The target is a DUF2378 family protein from Cystobacter fuscus.

Target sequence: MESTSLQARTPTHTAQLRIPSCVFEGLFVRGMQPHAALVKALALEGYDPRCPEVDYPIQVWKRCVSQARYLAYGTLSDDEAYRALGRQLSEGFAKTPLGRIAVVGLPMMGPARALERLPRYLGMMGRAEVQVQSVSLGERVRRVSISDVHSPPELYVGALEVVLEHAHAHQPIIHVDDRSPQGFRLLVRW

Starting binder sequence: MKNLTKKEKNKIIKAFLVLAILFPDNEDEYAELEKIFNKHFMENEPDFTESEIEFIISVYEKVFN

Structure prediction before any mutation:
């Protein structure tokens, strides 16, 4: 039974998922500029920006994002808070050494190709296991299915808004239009 | 130019690597570049081999020339 499932041979186990330090730096140092209370909370969860590790277990990332959600955006709904954090993640990542280089290519790609290259960007951020399927629904409309079960979908919405802005999209609009136990789906227009 | 430290050379090589990864349609080239990235990119002072550097640059030139 178990040995015959392609899923049993394919999926990366959560315990093996590690998030590079530059992703934390992007969000928590360069994007958010956190107040002392948040810095302390992040350190208690395992991320000290003054003494960064090379990478961290994904569970540390998830707890840190949760702390930032509640300490920085406690008055917002979950959707609004995670969208804001997603924007800060991409804005801050673009200021890291890796991200500064990665964003140089976005205007050359344009919005459609940037969305097609999303798996490559995710791989640079330690999430090569995330499956992405992008389908064109029109000249400036794509449906993007994402198999990430560890991030709130609105984190992707905020992050992709910034990516598309770097790719020179005109007024990008992104909605979560489906959720399932395996991931979620975005409708992307620009 | 004569005064590039190893750190400065690595920064330039990392830039070519990131740009070379994002554009090729050839999946074999992408897979090989991804291995190099995963091996080295997050290291403070990576030791890129000469063949890795040549491959990175060759893909970059193919894509951007």

All structures and outcomes here are computer predictions, with binding judged by a model's score for the interface rather than measured.

What happens with tyrosine in place of Leu22, in the binder's first helix? The replacement is predicted to weaken binding, so the starting design remains the current lead. Neither version can be placed reliably on the target, which leaves no contacts to explain the difference.

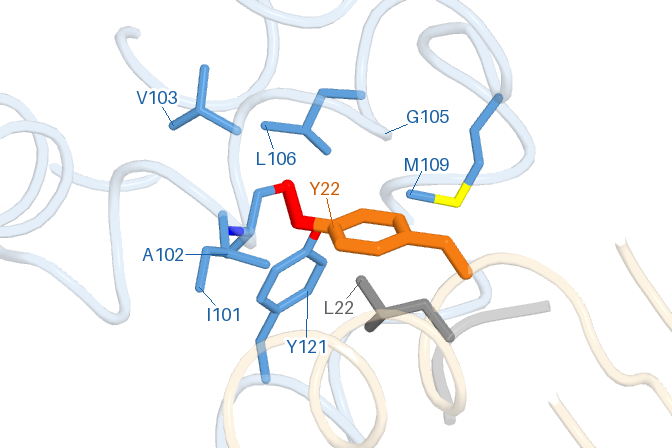
Tyrosine (orange) in place of Leu22 (gray), with target residues in blue, including Ala102, Met109 and Tyr121. Dashes in these pictures mark polar contacts in a single prediction; a bond that most other predictions lack is treated as absent in the text.

How does the binder fare with glutamate in place of Leu19 in the first helix, plus lysine in place of Pro24 and asparagine in place of Asp25 in the following loop? It is expected to be a weaker binder. All three replacements alter charge, but with the binding geometry uncertain, none can be singled out.

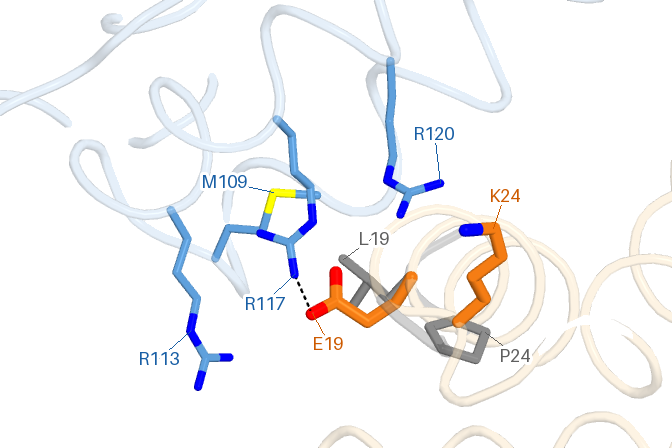
Glutamate in place of Leu19 and lysine in place of Pro24, with target Met109, Arg113, Arg117 and Arg120, the old binder overlaid on the new pose.

What about glutamate in place of Lys11 and lysine in place of Leu19, both in the first helix, with threonine in place of Tyr30 in the second? The predicted effect is negative. This trial reverses one charge, adds another and removes an aromatic ring, and no dependable model of the complex shows which matters.

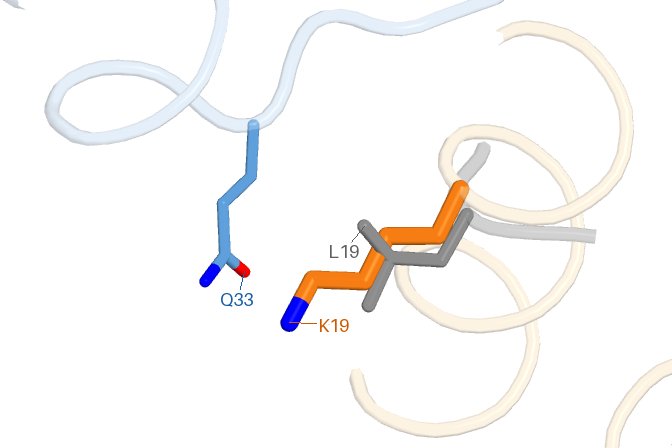
Lysine in place of Leu19, with target Gln33, the old binder overlaid on the new pose.

What is the effect of leucine in place of Phe41, in the loop after the binder's second helix? This variant is inferior by the score. Leucine is still hydrophobic, so the ring's size or shape may matter, although neither design docks clearly enough to tell.

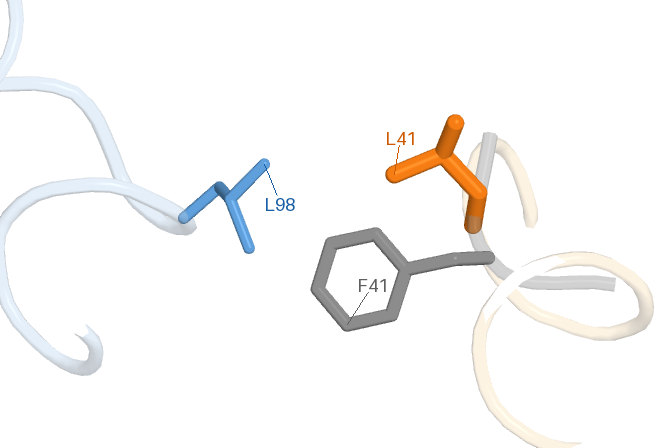
Leucine in place of Phe41, with target Leu98.

And leucine in place of Phe64, in the binder's third helix? Predicted binding is essentially unchanged, and the current lead keeps its phenylalanine. The position seems to tolerate a smaller hydrophobic side chain, though the binder's placement is still unresolved.

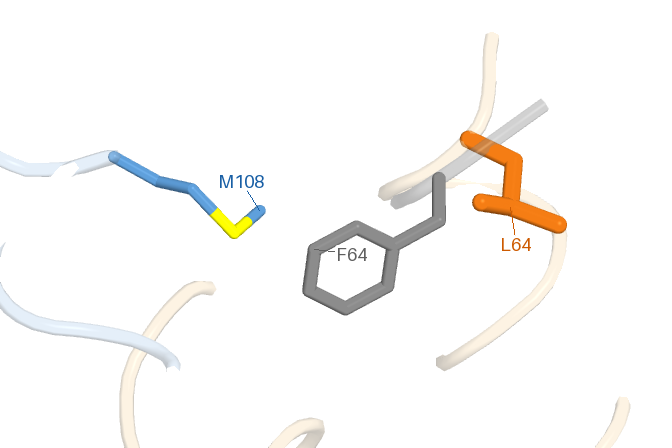
Leucine in place of Phe64, with target Met108.

What follows from valine in place of Ala15, phenylalanine in place of Leu22 and aspartate in place of Tyr30? Together they are predicted to weaken binding. The binder's first helix gains bulk and its second trades a ring for a negative charge, but there are no trustworthy contacts to compare.

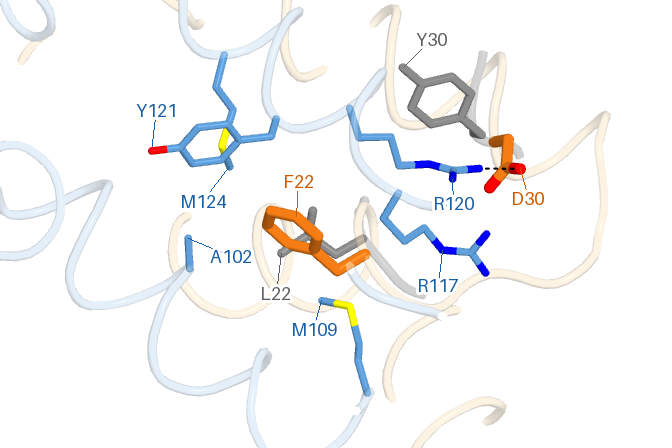
Phenylalanine in place of Leu22 and aspartate in place of Tyr30, with target residues including Arg117, Arg120 and Tyr121.

How does glutamine in place of the binder's Tyr30 do on its own? The predicted effect is negative. Threonine, aspartate and glutamine here have all appeared in inferior designs, which suggests that the tyrosine is useful. Only this trial isolates the position, however, and its geometry is too uncertain to supply a reason.

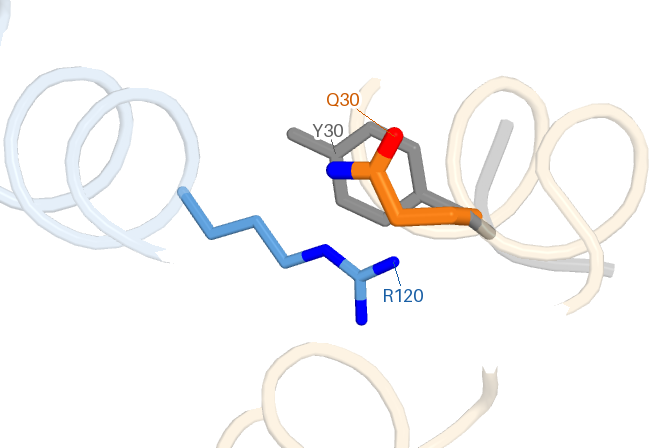
Glutamine in place of Tyr30, with target Arg120.

What comes of phenylalanine in place of Val18, tryptophan in place of Leu22 and valine in place of Phe41? The result is expected to be a weaker binder, and the starting design is still the current lead. Crowding along the first helix or loss of the loop's ring could be responsible, but neither design has a settled position on the target.

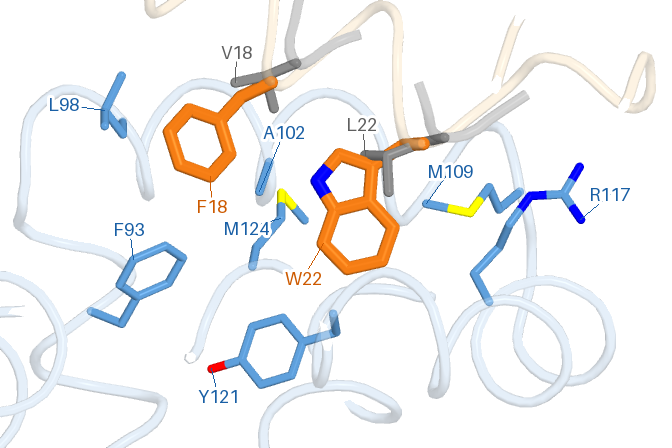
Tryptophan in place of Leu22 and phenylalanine in place of Val18, with target residues including Leu98, Ala102, Tyr121 and Met124.

What does phenylalanine in place of Met42 do, in the loop after the binder's second helix? It is predicted to strengthen binding, and this design becomes the current lead. The binder now has a well-defined placement, with its Phe42 resting against target Pro20. A rigid aromatic ring often sits well against proline, and may anchor this loop better than flexible methionine.

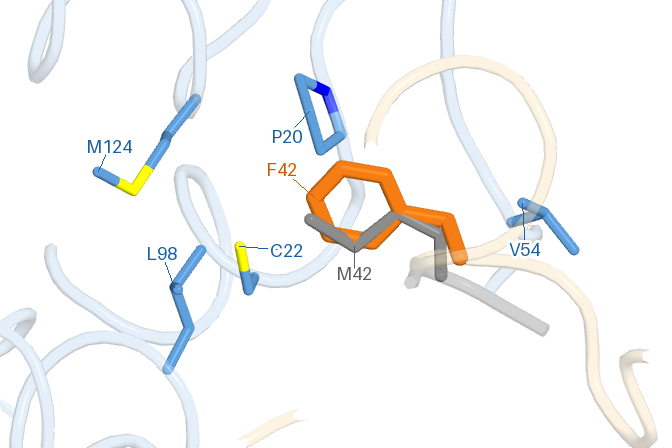
Phenylalanine in place of Met42, with target Pro20, Cys22, Val54, Leu98 and Met124.

With Phe42 carried forward, what happens with glutamate in place of Leu19? The predicted effect is strongly negative. In the current lead, Leu19 lies against target Ile101, whereas the variant has no reliable placement. A plausible reason is the cost of holding a charged group, which prefers water, beside a hydrophobic surface.

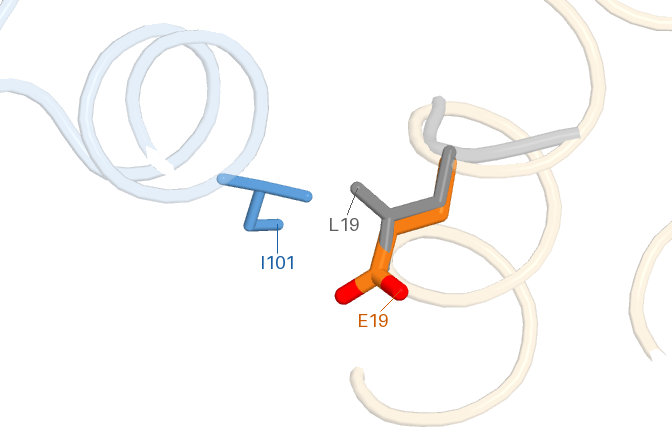
Glutamate in place of Leu19, with target Ile101, the variant overlaid on the earlier design's pose.

How about phenylalanine in place of Val18, asparagine in place of Leu19 and phenylalanine in place of Leu22, all in the first helix? The combination is far inferior by the score and is dropped. In the current lead, Val18 nestles among target Leu98, Ile101, Ala102 and Met124, and Leu19 meets target Ile101. Binder Leu22 fits against target Ala102, Met109, Tyr121 and Met124, while its backbone hydrogen-bonds to target Arg117. The variant no longer docks convincingly. The two rings may be too bulky for these enclosed sites, though the three replacements cannot be separated.

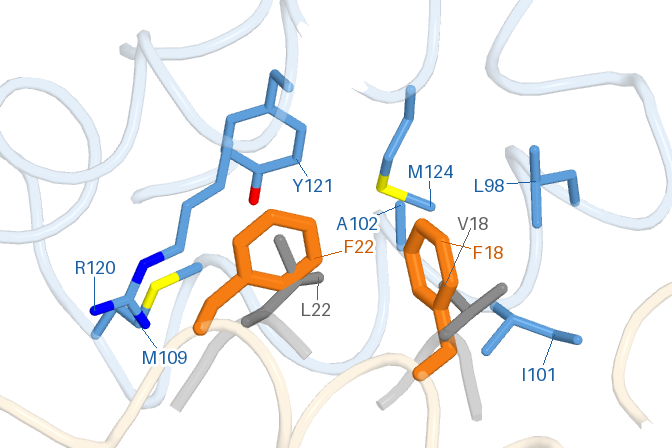
Phenylalanine in place of both Leu22 and Val18, with target residues including Leu98, Ile101, Ala102, Tyr121 and Met124.

What is the outcome with isoleucine in place of Phe37, in the binder's second helix? It is predicted to weaken binding greatly. Phe37 presses against target Leu98 and Met124, and with isoleucine the arrangement of the complex becomes uncertain. The shorter, branched side chain may be unable to span the same surface.

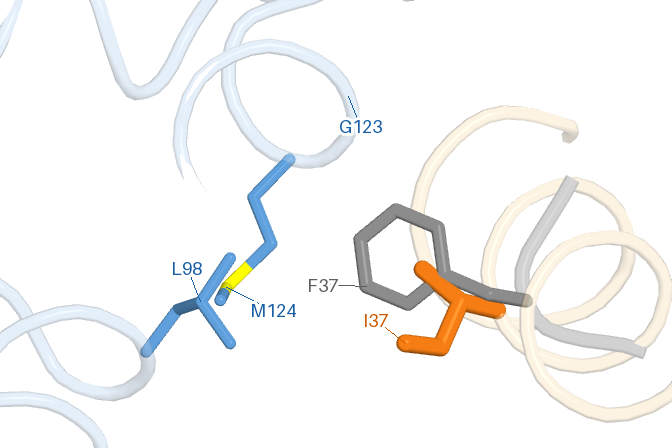
Isoleucine in place of Phe37, with target Leu98, Gly123 and Met124.

What results from glutamine in place of Glu8 and asparagine in place of Leu19 in the first helix, with lysine in place of Phe55 in the third? This design is expected to be a much stronger binder, and all three replacements join Phe42 in the current lead. Positions 8 and 55 make no lasting contact with the target before or after, and Asn19 only grazes target Ile101, where leucine was packed. Elsewhere, binder Ile21 gains contact with target Arg120, while binder Leu22 loses contact with target Met109.

These contacts do not account for so large a gain. A less negative net charge or a small shift in how the helix sits might contribute, but no single replacement can be credited. Asn19 has now appeared in both a far inferior and a far superior design, so its companions matter.

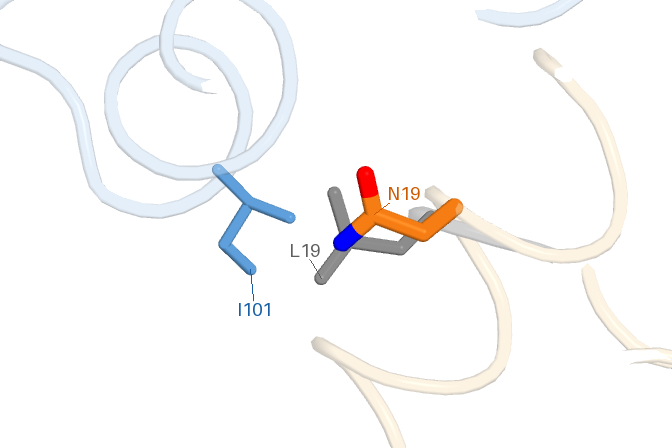
Asparagine in place of Leu19, with target Ile101.

How does tyrosine in place of Phe23 fare, at the end of the binder's first helix? The predicted effect is large and negative, so Phe23 stays. Its ring lies over target Gly105, Met108 and Met109, and its backbone hydrogen-bonds to target Arg113 and Arg117. Tyrosine still touches Gly105 and Met109 and forms hydrogen bonds to the target backbone at Ala102 and Gly105, but loses Met108 and both arginines. Binder Glu27 gains a salt bridge with target Arg120, while the backbone of binder Leu22 loses its hydrogen bond to that residue. Accommodating the hydroxyl probably displaces the ring, at a cost the new polar contacts do not repay.

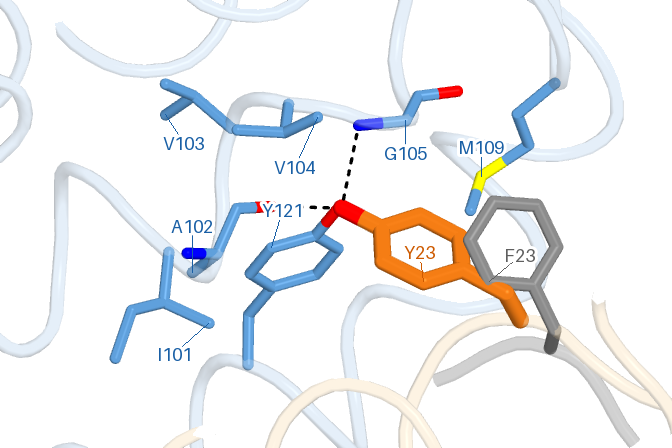
Tyrosine in place of Phe23, with target residues including Ala102, Gly105 and Met109.

What about leucine in place of the binder's Phe37? By the score, it is far inferior to the current lead. Phenylalanine covers target Leu98 and Met124, whereas the leucine variant cannot be positioned with confidence. Since isoleucine fares similarly, the site seems to need the reach or flat face of a ring as well as hydrophobicity.

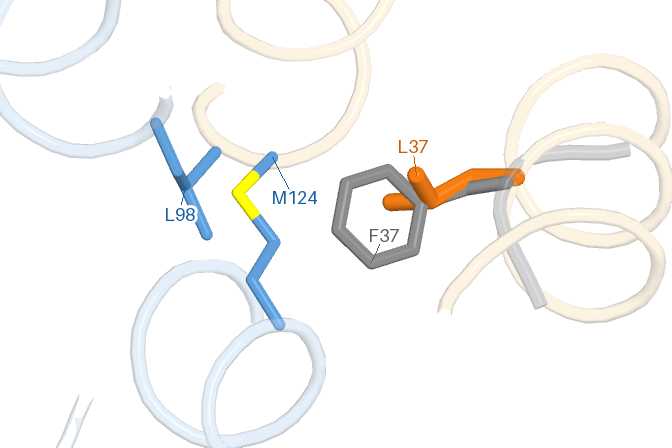
Leucine in place of Phe37, with target Leu98 and Met124, the variant overlaid on the earlier design's pose.

What does threonine in place of Pro24 do, in the loop between the binder's first two helices? It is predicted to strengthen binding and is kept. The backbone of Pro24 hydrogen-bonds to target Arg120, while that of Thr24 engages both Arg117 and Arg120. Binder Glu27 also gains a salt bridge with Arg120, and binder Leu22 loses its backbone bond to it. The same exchange accompanies the inferior Tyr23 variant, so the salt bridge is no guarantee of improvement. Removing proline's constraint may let the loop face the arginines more favorably.

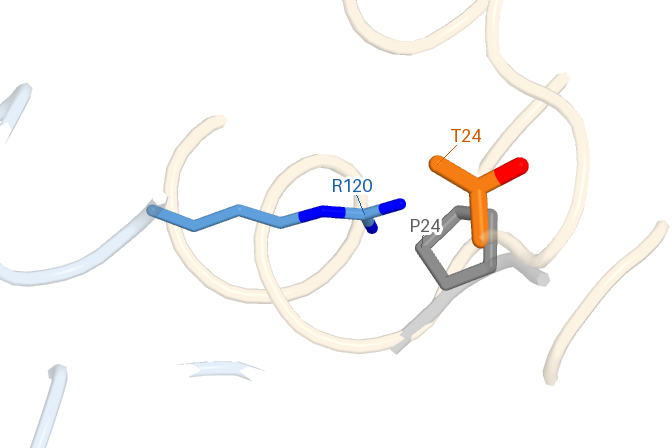
Threonine in place of Pro24, with target Arg120.

The best design overall has glutamine in place of Glu8, asparagine in place of Leu19, threonine in place of Pro24, phenylalanine in place of Met42 and lysine in place of Phe55. It is expected to be a much stronger binder than the starting design, and its interface is modelled with confidence.

Final binder sequence: MKNLTKKQKNKIIKAFLVNAILFTDNEDEYAELEKIFNKHFFENEPDFTESEIEKIISVYEKVFN

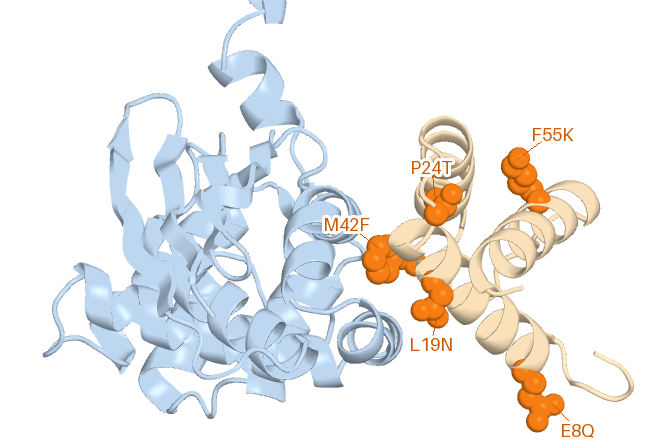
The whole final complex, with the target pale blue, the binder pale orange and the side chains that differ from the start as orange spheres.

The predictions favor a binder that covers the target's hydrophobic helical surface with closely fitting side chains. Binder Ala15, Val18, Ile21 and Leu22 provide an aliphatic face against target Leu98, Ile101, Ala102, Tyr121 and Met124. Phenylalanine is favored at binder position 23, over target Gly105, Met108 and Met109; at 37 and 41, against target Leu98; and at 42, against target Pro20, Cys22 and Leu98. Binder Phe64 touches target Met108, though leucine does about as well in the starting design.

Beside this surface, the target's Arg113, Arg117 and Arg120 are met by backbone hydrogen bonds from binder residues 21 to 24 and by acidic side chains. Binder Asp25 pairs with Arg113 and Arg117, and binder Glu27 with Arg120, against which binder Tyr30 also rests. In this loop, threonine at 24 is favored over proline.

The predictions argue against glutamate at binder position 19, although neutral asparagine can be accommodated there. They also disfavor tyrosine at 23, aliphatic side chains at 37 or 41, and loss of the ring at 30. Aromatic bulk at 22 looks best avoided, and perhaps also at 18, where the evidence comes only from combined replacements.